Nanobody replacements against a Planctomycetota (2Fe-2S)-binding protein

The surface this nanobody covers is a short helical stretch, the glycine-rich loop after it, the side of a neighbouring helix and a histidine from an earlier loop. The target is a (2Fe-2S)-binding protein from Planctomycetota, possibly just one domain of it. All the structures here are computed, and every change in binding is a prediction rather than a measurement.

Target sequence: MNLDDPICLCHHVSLRKLLSFARRVQPKHPSQMADCLGAGTGCGWCIPTLSRIAEDPDGFRLDTSPEQYAAARKEYRRSGERPSLDDTNAPSGGEPNRDSP

Starting nanobody: QVQLVESGGGSVQAGGSLRLSCAASGRTFSELWMAWFRQAPGKERENVAVILAGGGFAYYAESVKGRFTISRDNAKNTVYLQMNSLKPEDTAVYYCAAQDYYSWGITSEYYYDYWGQGTQVTVSS

Predicted starting complex, target first:
């Protein structure tokens, strides 16, 4: 995943915007990342990734391709279960499902 | 605790406009996620609009997009709903709601802990 690739696919929020937001705001709680263009408030797929960005924006890495990331999201929306992302910084397990508005 | 008081409801002809206000007191308003819900007679209460604490993101139900605008004034501890091009289908009791930012959800009433008493909006044809 590169800086211009979307992390929140529901609201089309790029990694660049999320990293910049996290560095500037230093959110006290991961859900405050939602103030960055509504990230995480749709289907909920990106919530674990947003939490990692909030926790350590300078150390964050996601080696998953945009295509693999989007495919895993499709499976999550279909089944409610999070496919594993093969990444050194990827969080394990899924957060509670949230329906997209 | 947070107390919410709506105002600005009333009757208007179709095509008209109304502006709802919701004054908040109690906790720090600038950290709350604010929403408007509405309930028409015989219908379930539904989300109309949401504005997050930063004020940079707003969500709208599909039925009101382009006609309604949610905004907030943190200096006045107030959230607004500007309703334009009103239709008879918009007739409902409108509720102001608030939540802390700990959930990621915005559209279900389950996410909102604080509610106003509601204000009636009636749109005649």
């Amino acid at each position: 995943m590169n800086l211009d690739d979307p992390i929140c696919l529901c609201h089309h929020v790029s990694l660049r915007k999320l990293l910049s937001f996290a560095r500037r705001v230093q959110p006290k709680h991961p859900s405050q990342m939602a103030d960055c263009l509504g990230a995480g408030t749709g289907c909920g797929w990106c919530i674990p990734t947003l939490s990692r960005i909030a926790e350590d924006p300078d150390g964050f890495r996601l080696d998953t391709s945009p295509e693999q990331y989007a495919a895993a999201r499709k499976e999550y929306r279909r089944s409610g279960e999070r496919p594993s992302l093969d990444d050194t910084n990827a969080p394990s397990g899924g957060e509670p499902n949230r329906d997209s508005p | 605790q947070v107390q919410l008081v709506e105002s600005g409801g009333g009757s208007v002809q179709a095509g008209g406009s109304l502006r709802l206000s919701c004054a908040a007191s109690g906790r720090t308003f600038s950290e709350l996620w604010m929403a408007w819900f509405r309930q028409a007679p015989g219908k379930e209460r539904e989300n109309v609009a949401v504005i997050l604490a930063g004020g940079g993101f707003a969500y709208y139900a599909e039925s009101v997009k382009g006609r309604f605008t949610i905004s907030r004034d943190n200096a006045k501890n107030t959230v607004y709903l500007q309703m334009n091009s009103l239709k008879p289908e918009d007739t409902a009791v409108y509720y102001c709601a608030a939540q802390d930012y700990y959930s990621w959800g915005i559209t279900s009433e389950y996410y909102y802990d604080y509610w106003g008493q509601g204000t009636q909006v009636t749109v005649s044809s």

Numbering runs sequentially along each chain and follows no antibody scheme. At the start, the nanobody's CDR1 puts W33 against target A34. In CDR2, L52 also meets A34, the backbones of A53 and G54 hydrogen-bond to target D35, and F57 covers target H11, L37 and G38. CDR3 reaches the target through Y101, Y102, W104 and I106. Every replacement is in the nanobody, and each design is compared with the parent sequence, meaning the best one so far.

Design 1. Y101F/S103N leaves predicted binding essentially unchanged. F101 keeps the tyrosine's backbone hydrogen bond to target S31 and its contact with Q32, while N103 only grazes S31, as the serine does. The tyrosine hydroxyl therefore looks dispensable. The starting sequence remains the parent.

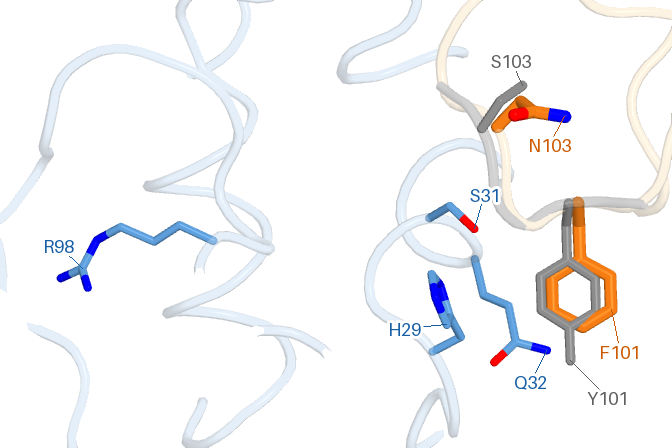
Y101F/S103N near target H29, S31 and Q32, with old side chains in gray, new ones in orange and target residues in blue. Here and below, any dashes link polar atoms that lie close in one sampled model; the description keeps to bonds found in a majority of the models.

Design 2. A53P/Y102G is expected to hurt badly. The parent's A53 hydrogen-bonds to target D35 through its backbone and Y102 rests against target H29, but the variant cannot be placed reliably on the target. Proline has no backbone NH to offer a carboxylate, and glycine removes the ring altogether, so either could be responsible. Both are dropped.

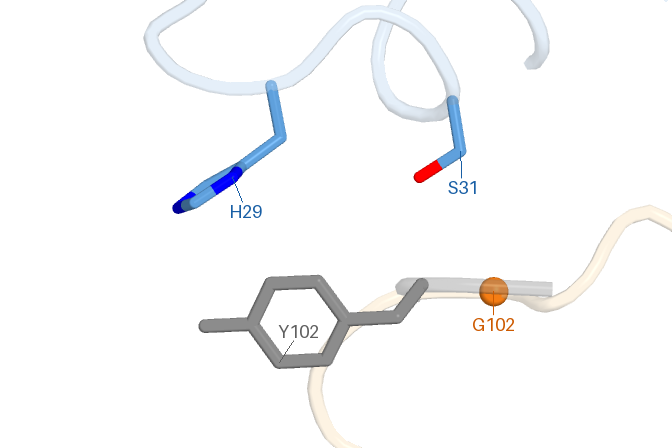
Y102G beside target H29 and S31.

Design 3. With G56D/W104F, predicted binding is stronger. W104 in CDR3 occupies a largely nonpolar pocket formed by target P30, S31, M33, A34, G40, I47 and L50. F104 keeps those contacts and adds A39, and the nanobody's W33 now reaches target S31. Position 56 in CDR2 has no consistent contact before or after. A smaller ring seating better is a plausible explanation, although the replacements are not tested separately. Both enter the parent sequence.

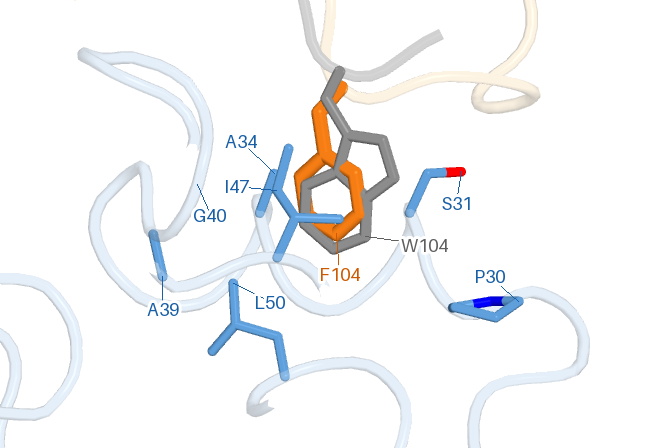
W104F among target P30, S31, A34, A39, G40, I47 and L50.

Design 4. For L52F/F104Y, predicted binding is much weaker, and no dependable binding position emerges. One replacement enlarges the leucine lying against target A34. The other adds a hydroxyl to the ring in the nonpolar pocket, where it might be buried without a partner. Crowding and a poor polar match are both possible, and the parent is kept.

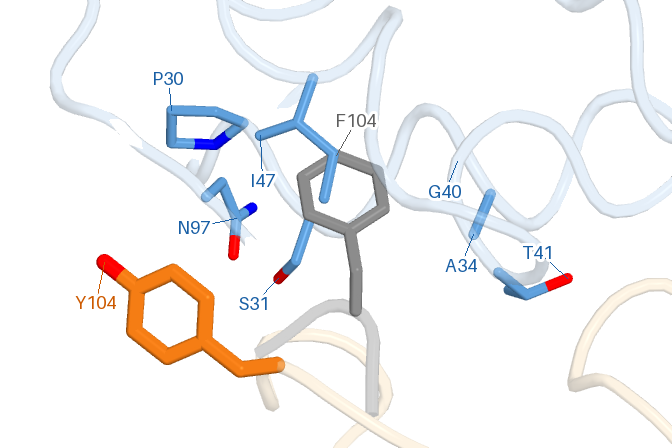
F104Y overlaid on the parent's pose, near target P30, A34, G40, T41 and I47.

Design 5. Y102D alone sharply reduces predicted binding. In the current parent, Y102 only brushes target H29 and S31, yet with aspartate there the model finds no convincing complex. Such light contact does not explain so large a loss. The ring may support the shape of CDR3, or a negative charge may be unwelcome here. Y102 stays.

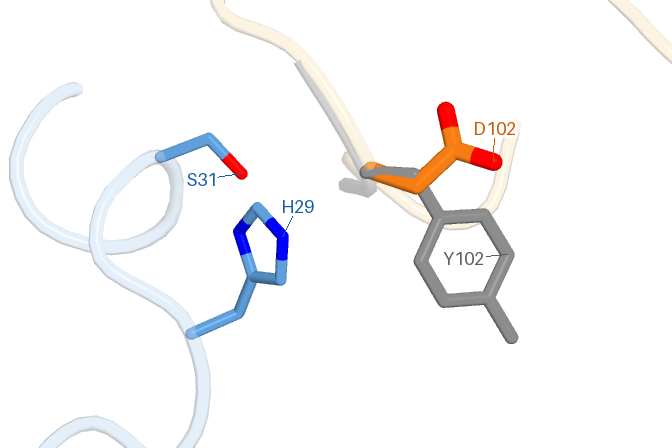
Y102D next to target H29 and S31.

Design 6. Y101P is expected to help. The tyrosine lies against target H29 and Q32 and hydrogen-bonds to S31 through its backbone. Proline keeps only that bond, and the nanobody's W33 also loses its contact with target S31. The contacts alone do not account for the gain, but they suggest that the backbone matters more here than the aromatic ring. P101 is carried forward.

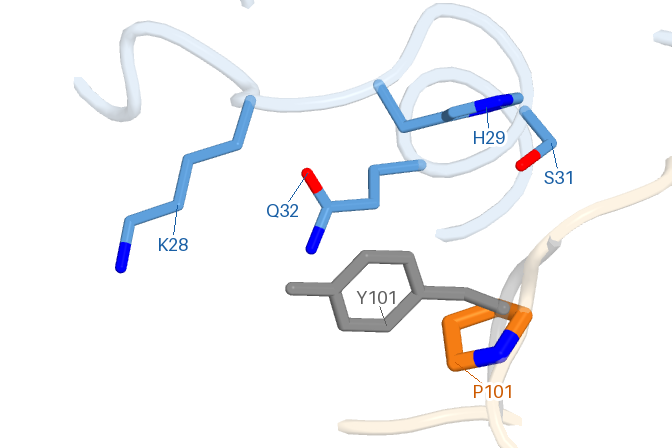
Y101P alongside target K28, H29, S31 and Q32.

Design 7. Predicted binding is weaker with S103R/Y111K, despite several new contacts. R103 forms a backbone hydrogen bond to target S31, as does Y102, and K111 meets D99 in the target's tail, where the tyrosine only skims S100. Nanobody W33 and P101 pick up target S31 and Q32 respectively, but F104 loses target A39. A disturbed pocket or the added positive charge may outweigh the gains. Neither replacement is kept.

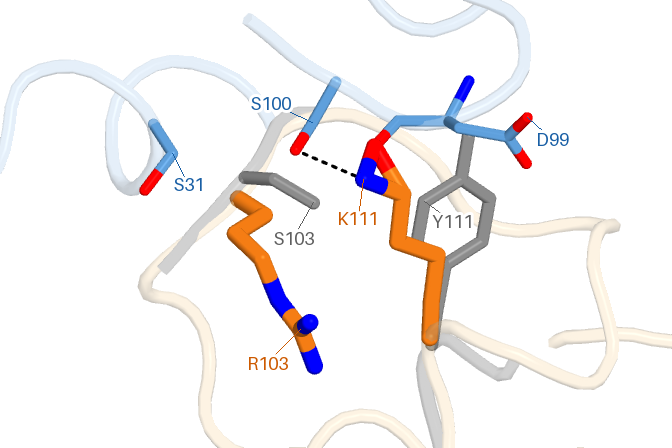
S103R/Y111K with target S31, D99 and S100.

Design 8. Y102A/Y111W makes predicted binding far weaker, leaving no trustworthy model of the complex. Both tyrosines touch the target only lightly in the parent, Y102 at H29 and S31, and Y111 at S100. Since alanine is uncharged, this hints that losing the ring at 102 is costly in itself, though the bulky W111 could contribute. The parent stands.

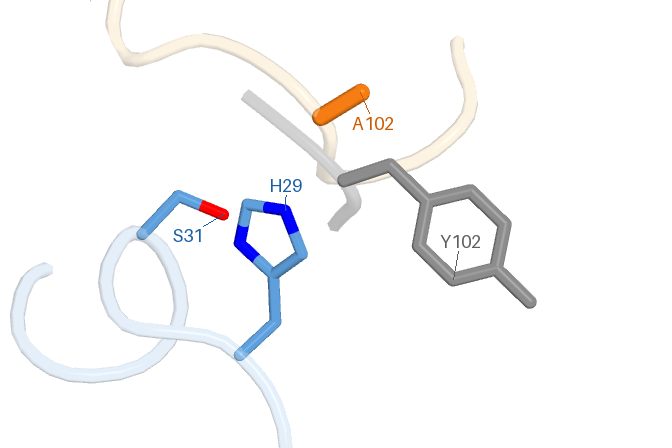
Y102A near target H29 and S31.

Design 9. After S103T/T107R, predicted binding is about the same. Threonine at 103 has the same marginal contact with target S31 as serine, and position 107 in CDR3 makes no lasting contact with either side chain. The arginine seems to find no partner, and the pair is not adopted.

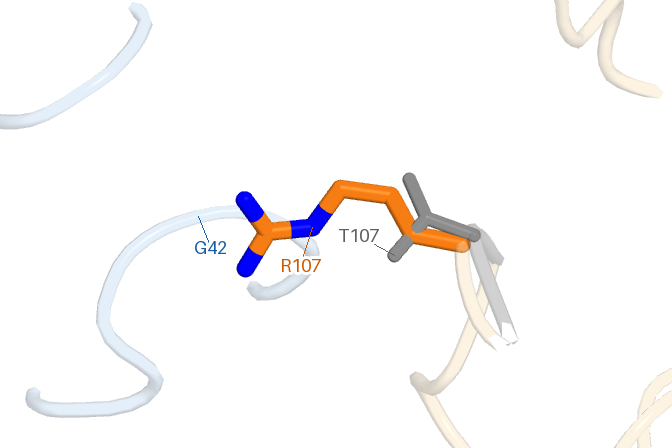
T107R in the vicinity of target G42.

Design 10. Y102Q/S103M is expected to hurt. The complex holds together, with Q102 still grazing target H29 and S31 and M103 grazing S31, so the contacts give no clear reason. Glutamine may be long enough to fill some of the tyrosine's space without fully standing in for it, but the methionine's share is unknown. The parent is retained.

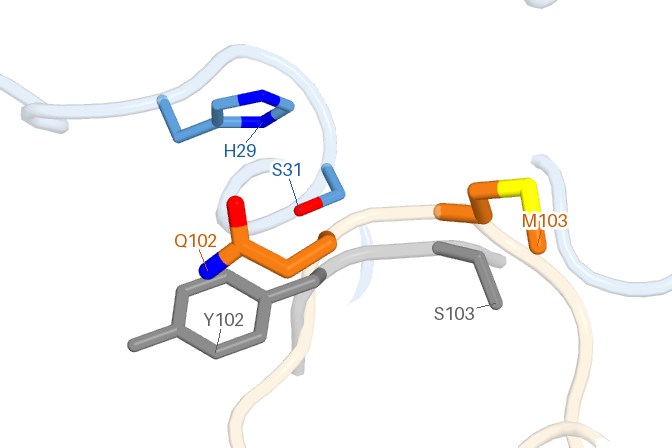
Y102Q/S103M beside target H29 and S31.

Design 11. With D56N/F57H, predicted binding is reduced. F57 spreads across target H11, L37 and G38. Histidine stays against L37 and hydrogen-bonds to its backbone, but gives up H11 and G38, while N56 loses the aspartate's faint contact with L37. Broad nonpolar coverage seems to be worth more here than the new hydrogen bond. Both replacements are discarded.

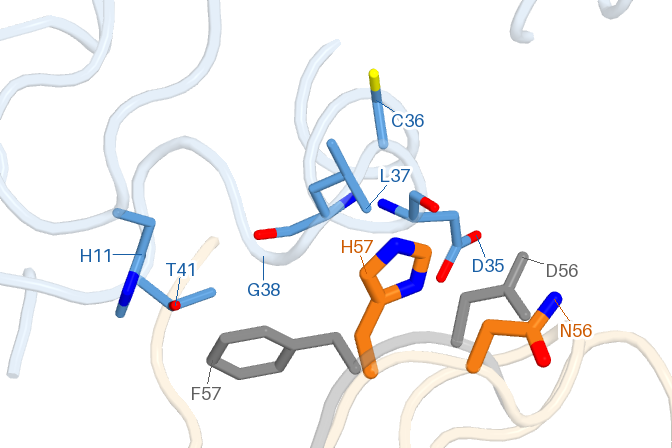
D56N/F57H near target H11, D35, L37 and G38.

Design 12. F57S/Y102N weakens predicted binding severely, and the nanobody has no well-defined position on the target. Serine is too small to cover target H11, L37 and G38, and asparagine removes the ring beside target H29. Each fits an earlier pattern, so the loss cannot be assigned to just one. The parent keeps both rings.

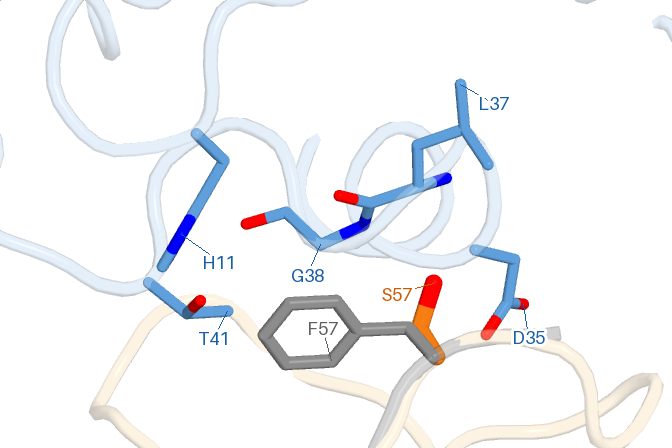
F57S overlaid on the parent's pose, with target H11, L37 and G38.

Design 13. G54T/G105D improves predicted binding. Neither glycine has a consistent contact in this parent. T54 in CDR2 now lightly touches target D35, while D105 in CDR3 stays clear of the target. Elsewhere, nanobody W33 gains target S31 and D35, and P101 gains target Q32. Replacing flexible glycines may settle the loops against the helical stretch, though the individual contributions are unresolved. This becomes the parent sequence.

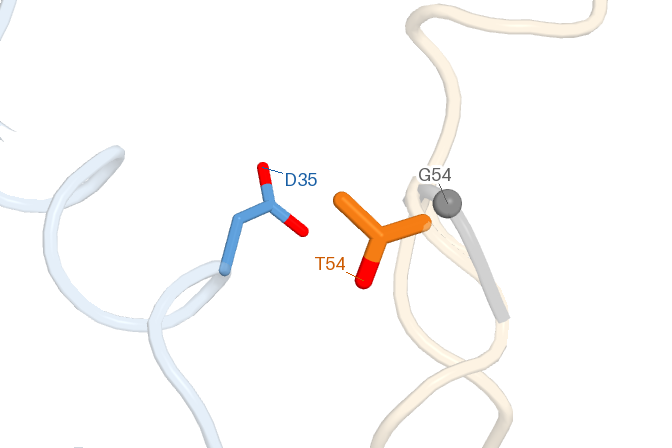
G54T next to target D35.

Design 14. L52F/I106M is expected to hurt a great deal. L52 sits against target A34 and D35, whereas phenylalanine keeps A34 and reaches toward G38 and T41. M106 meets target T41 just as isoleucine does. Meanwhile, W33 loses target S31 and D35, and F104 loses target A39. The larger ring may wedge its neighbours away, which would also fit design 4, although L52F is never tested alone. The pair is dropped.

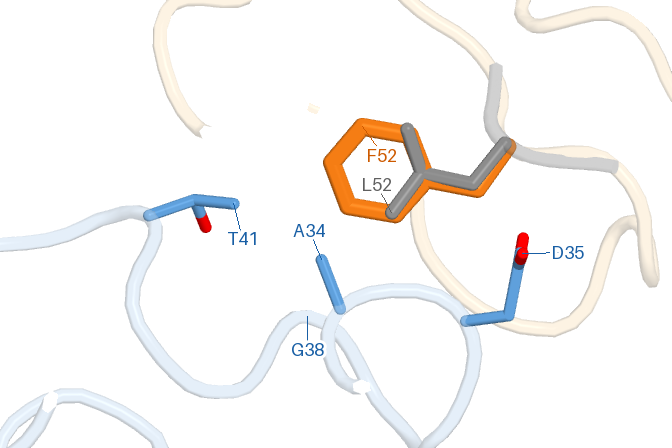
L52F among target A34, D35, G38 and T41.

Design 15. Predicted binding is greatly reduced by F57M/I106G, with no credible docked arrangement. Methionine is nonpolar but lacks the flat face that F57 presents to target H11, L37 and G38, and glycine removes the side chain resting on target T41. Either loss, or both, could loosen the hold on this part of the target. The parent does not change.

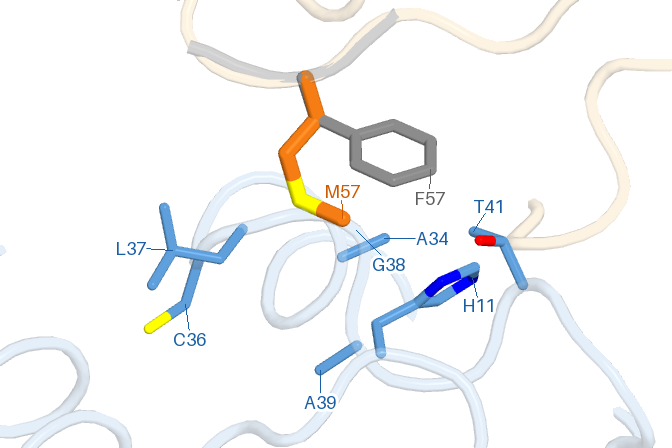
F57M overlaid on the parent's pose, near target H11, L37, G38 and T41.

Design 16. P101G/S103T gives stronger predicted binding. Both positions keep the backbone hydrogen bonds to target S31 that they make in the current parent. G101 gives up the contact with target Q32, and T54 gains a hydrogen bond to the backbone of target D35. S103T brings no evident benefit in design 9, which points toward the glycine, but the parent and the accompanying replacement differ there. Both replacements are kept.

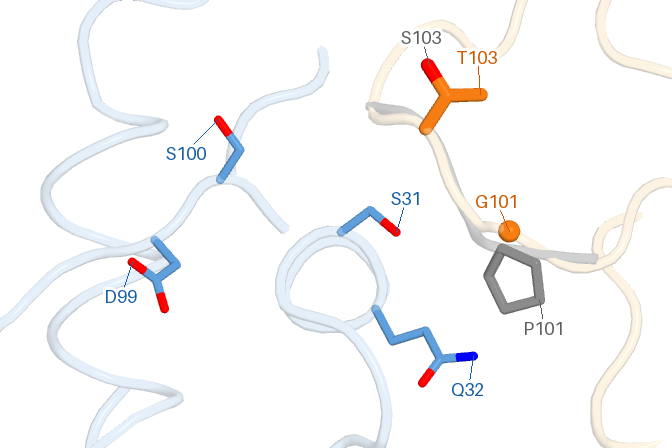
P101G/S103T with target S31, Q32, D99 and S100.

Design 16 is the best overall. It carries G54T/G56D/Y101G/S103T/W104F/G105D relative to the start, its predicted binding is far stronger, and its interface is modelled with confidence.

Final nanobody: QVQLVESGGGSVQAGGSLRLSCAASGRTFSELWMAWFRQAPGKERENVAVILATGDFAYYAESVKGRFTISRDNAKNTVYLQMNSLKPEDTAVYYCAAQDGYTFDITSEYYYDYWGQGTQVTVSS

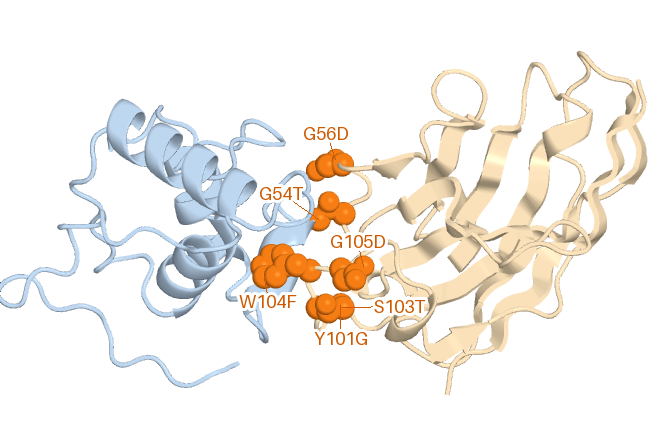
The whole final complex, with the target in pale blue, the nanobody in pale orange and the side chains that differ from the start as orange spheres.

For this target, the predictions favor a nonpolar ring at nanobody position 104, with phenylalanine filling the pocket around target P30, A34, A39, G40, I47 and L50. They favor another phenylalanine at 57 over target H11, L37 and G38, a modest aliphatic side chain such as L52 against target A34, and I106 against target T41. Tyrosine is preferred at 102, beside target H29, even though its contact can look slight.

The polar anchors are target S31 and D35. S31 is held by the nanobody's backbone at 101 and 103, where glycine and threonine serve well and no large side chain appears necessary. D35 is hydrogen-bonded by nanobody W33, the A53 backbone and T54. The aspartates at 56 and 105 arrive alongside other replacements and make little or no contact, so their own value is uncertain.

The predictions argue most directly against aspartate at 102, and more broadly against losing the ring at 102 or 57. On the evidence of paired replacements only, they also disfavor phenylalanine at 52, proline at 53, tyrosine at 104, methionine or glycine at 106, and added positive charge at 103 and 111. Extra contacts are not enough by themselves, and the favored designs keep the pocket filled and the bonds to S31 and D35 in place.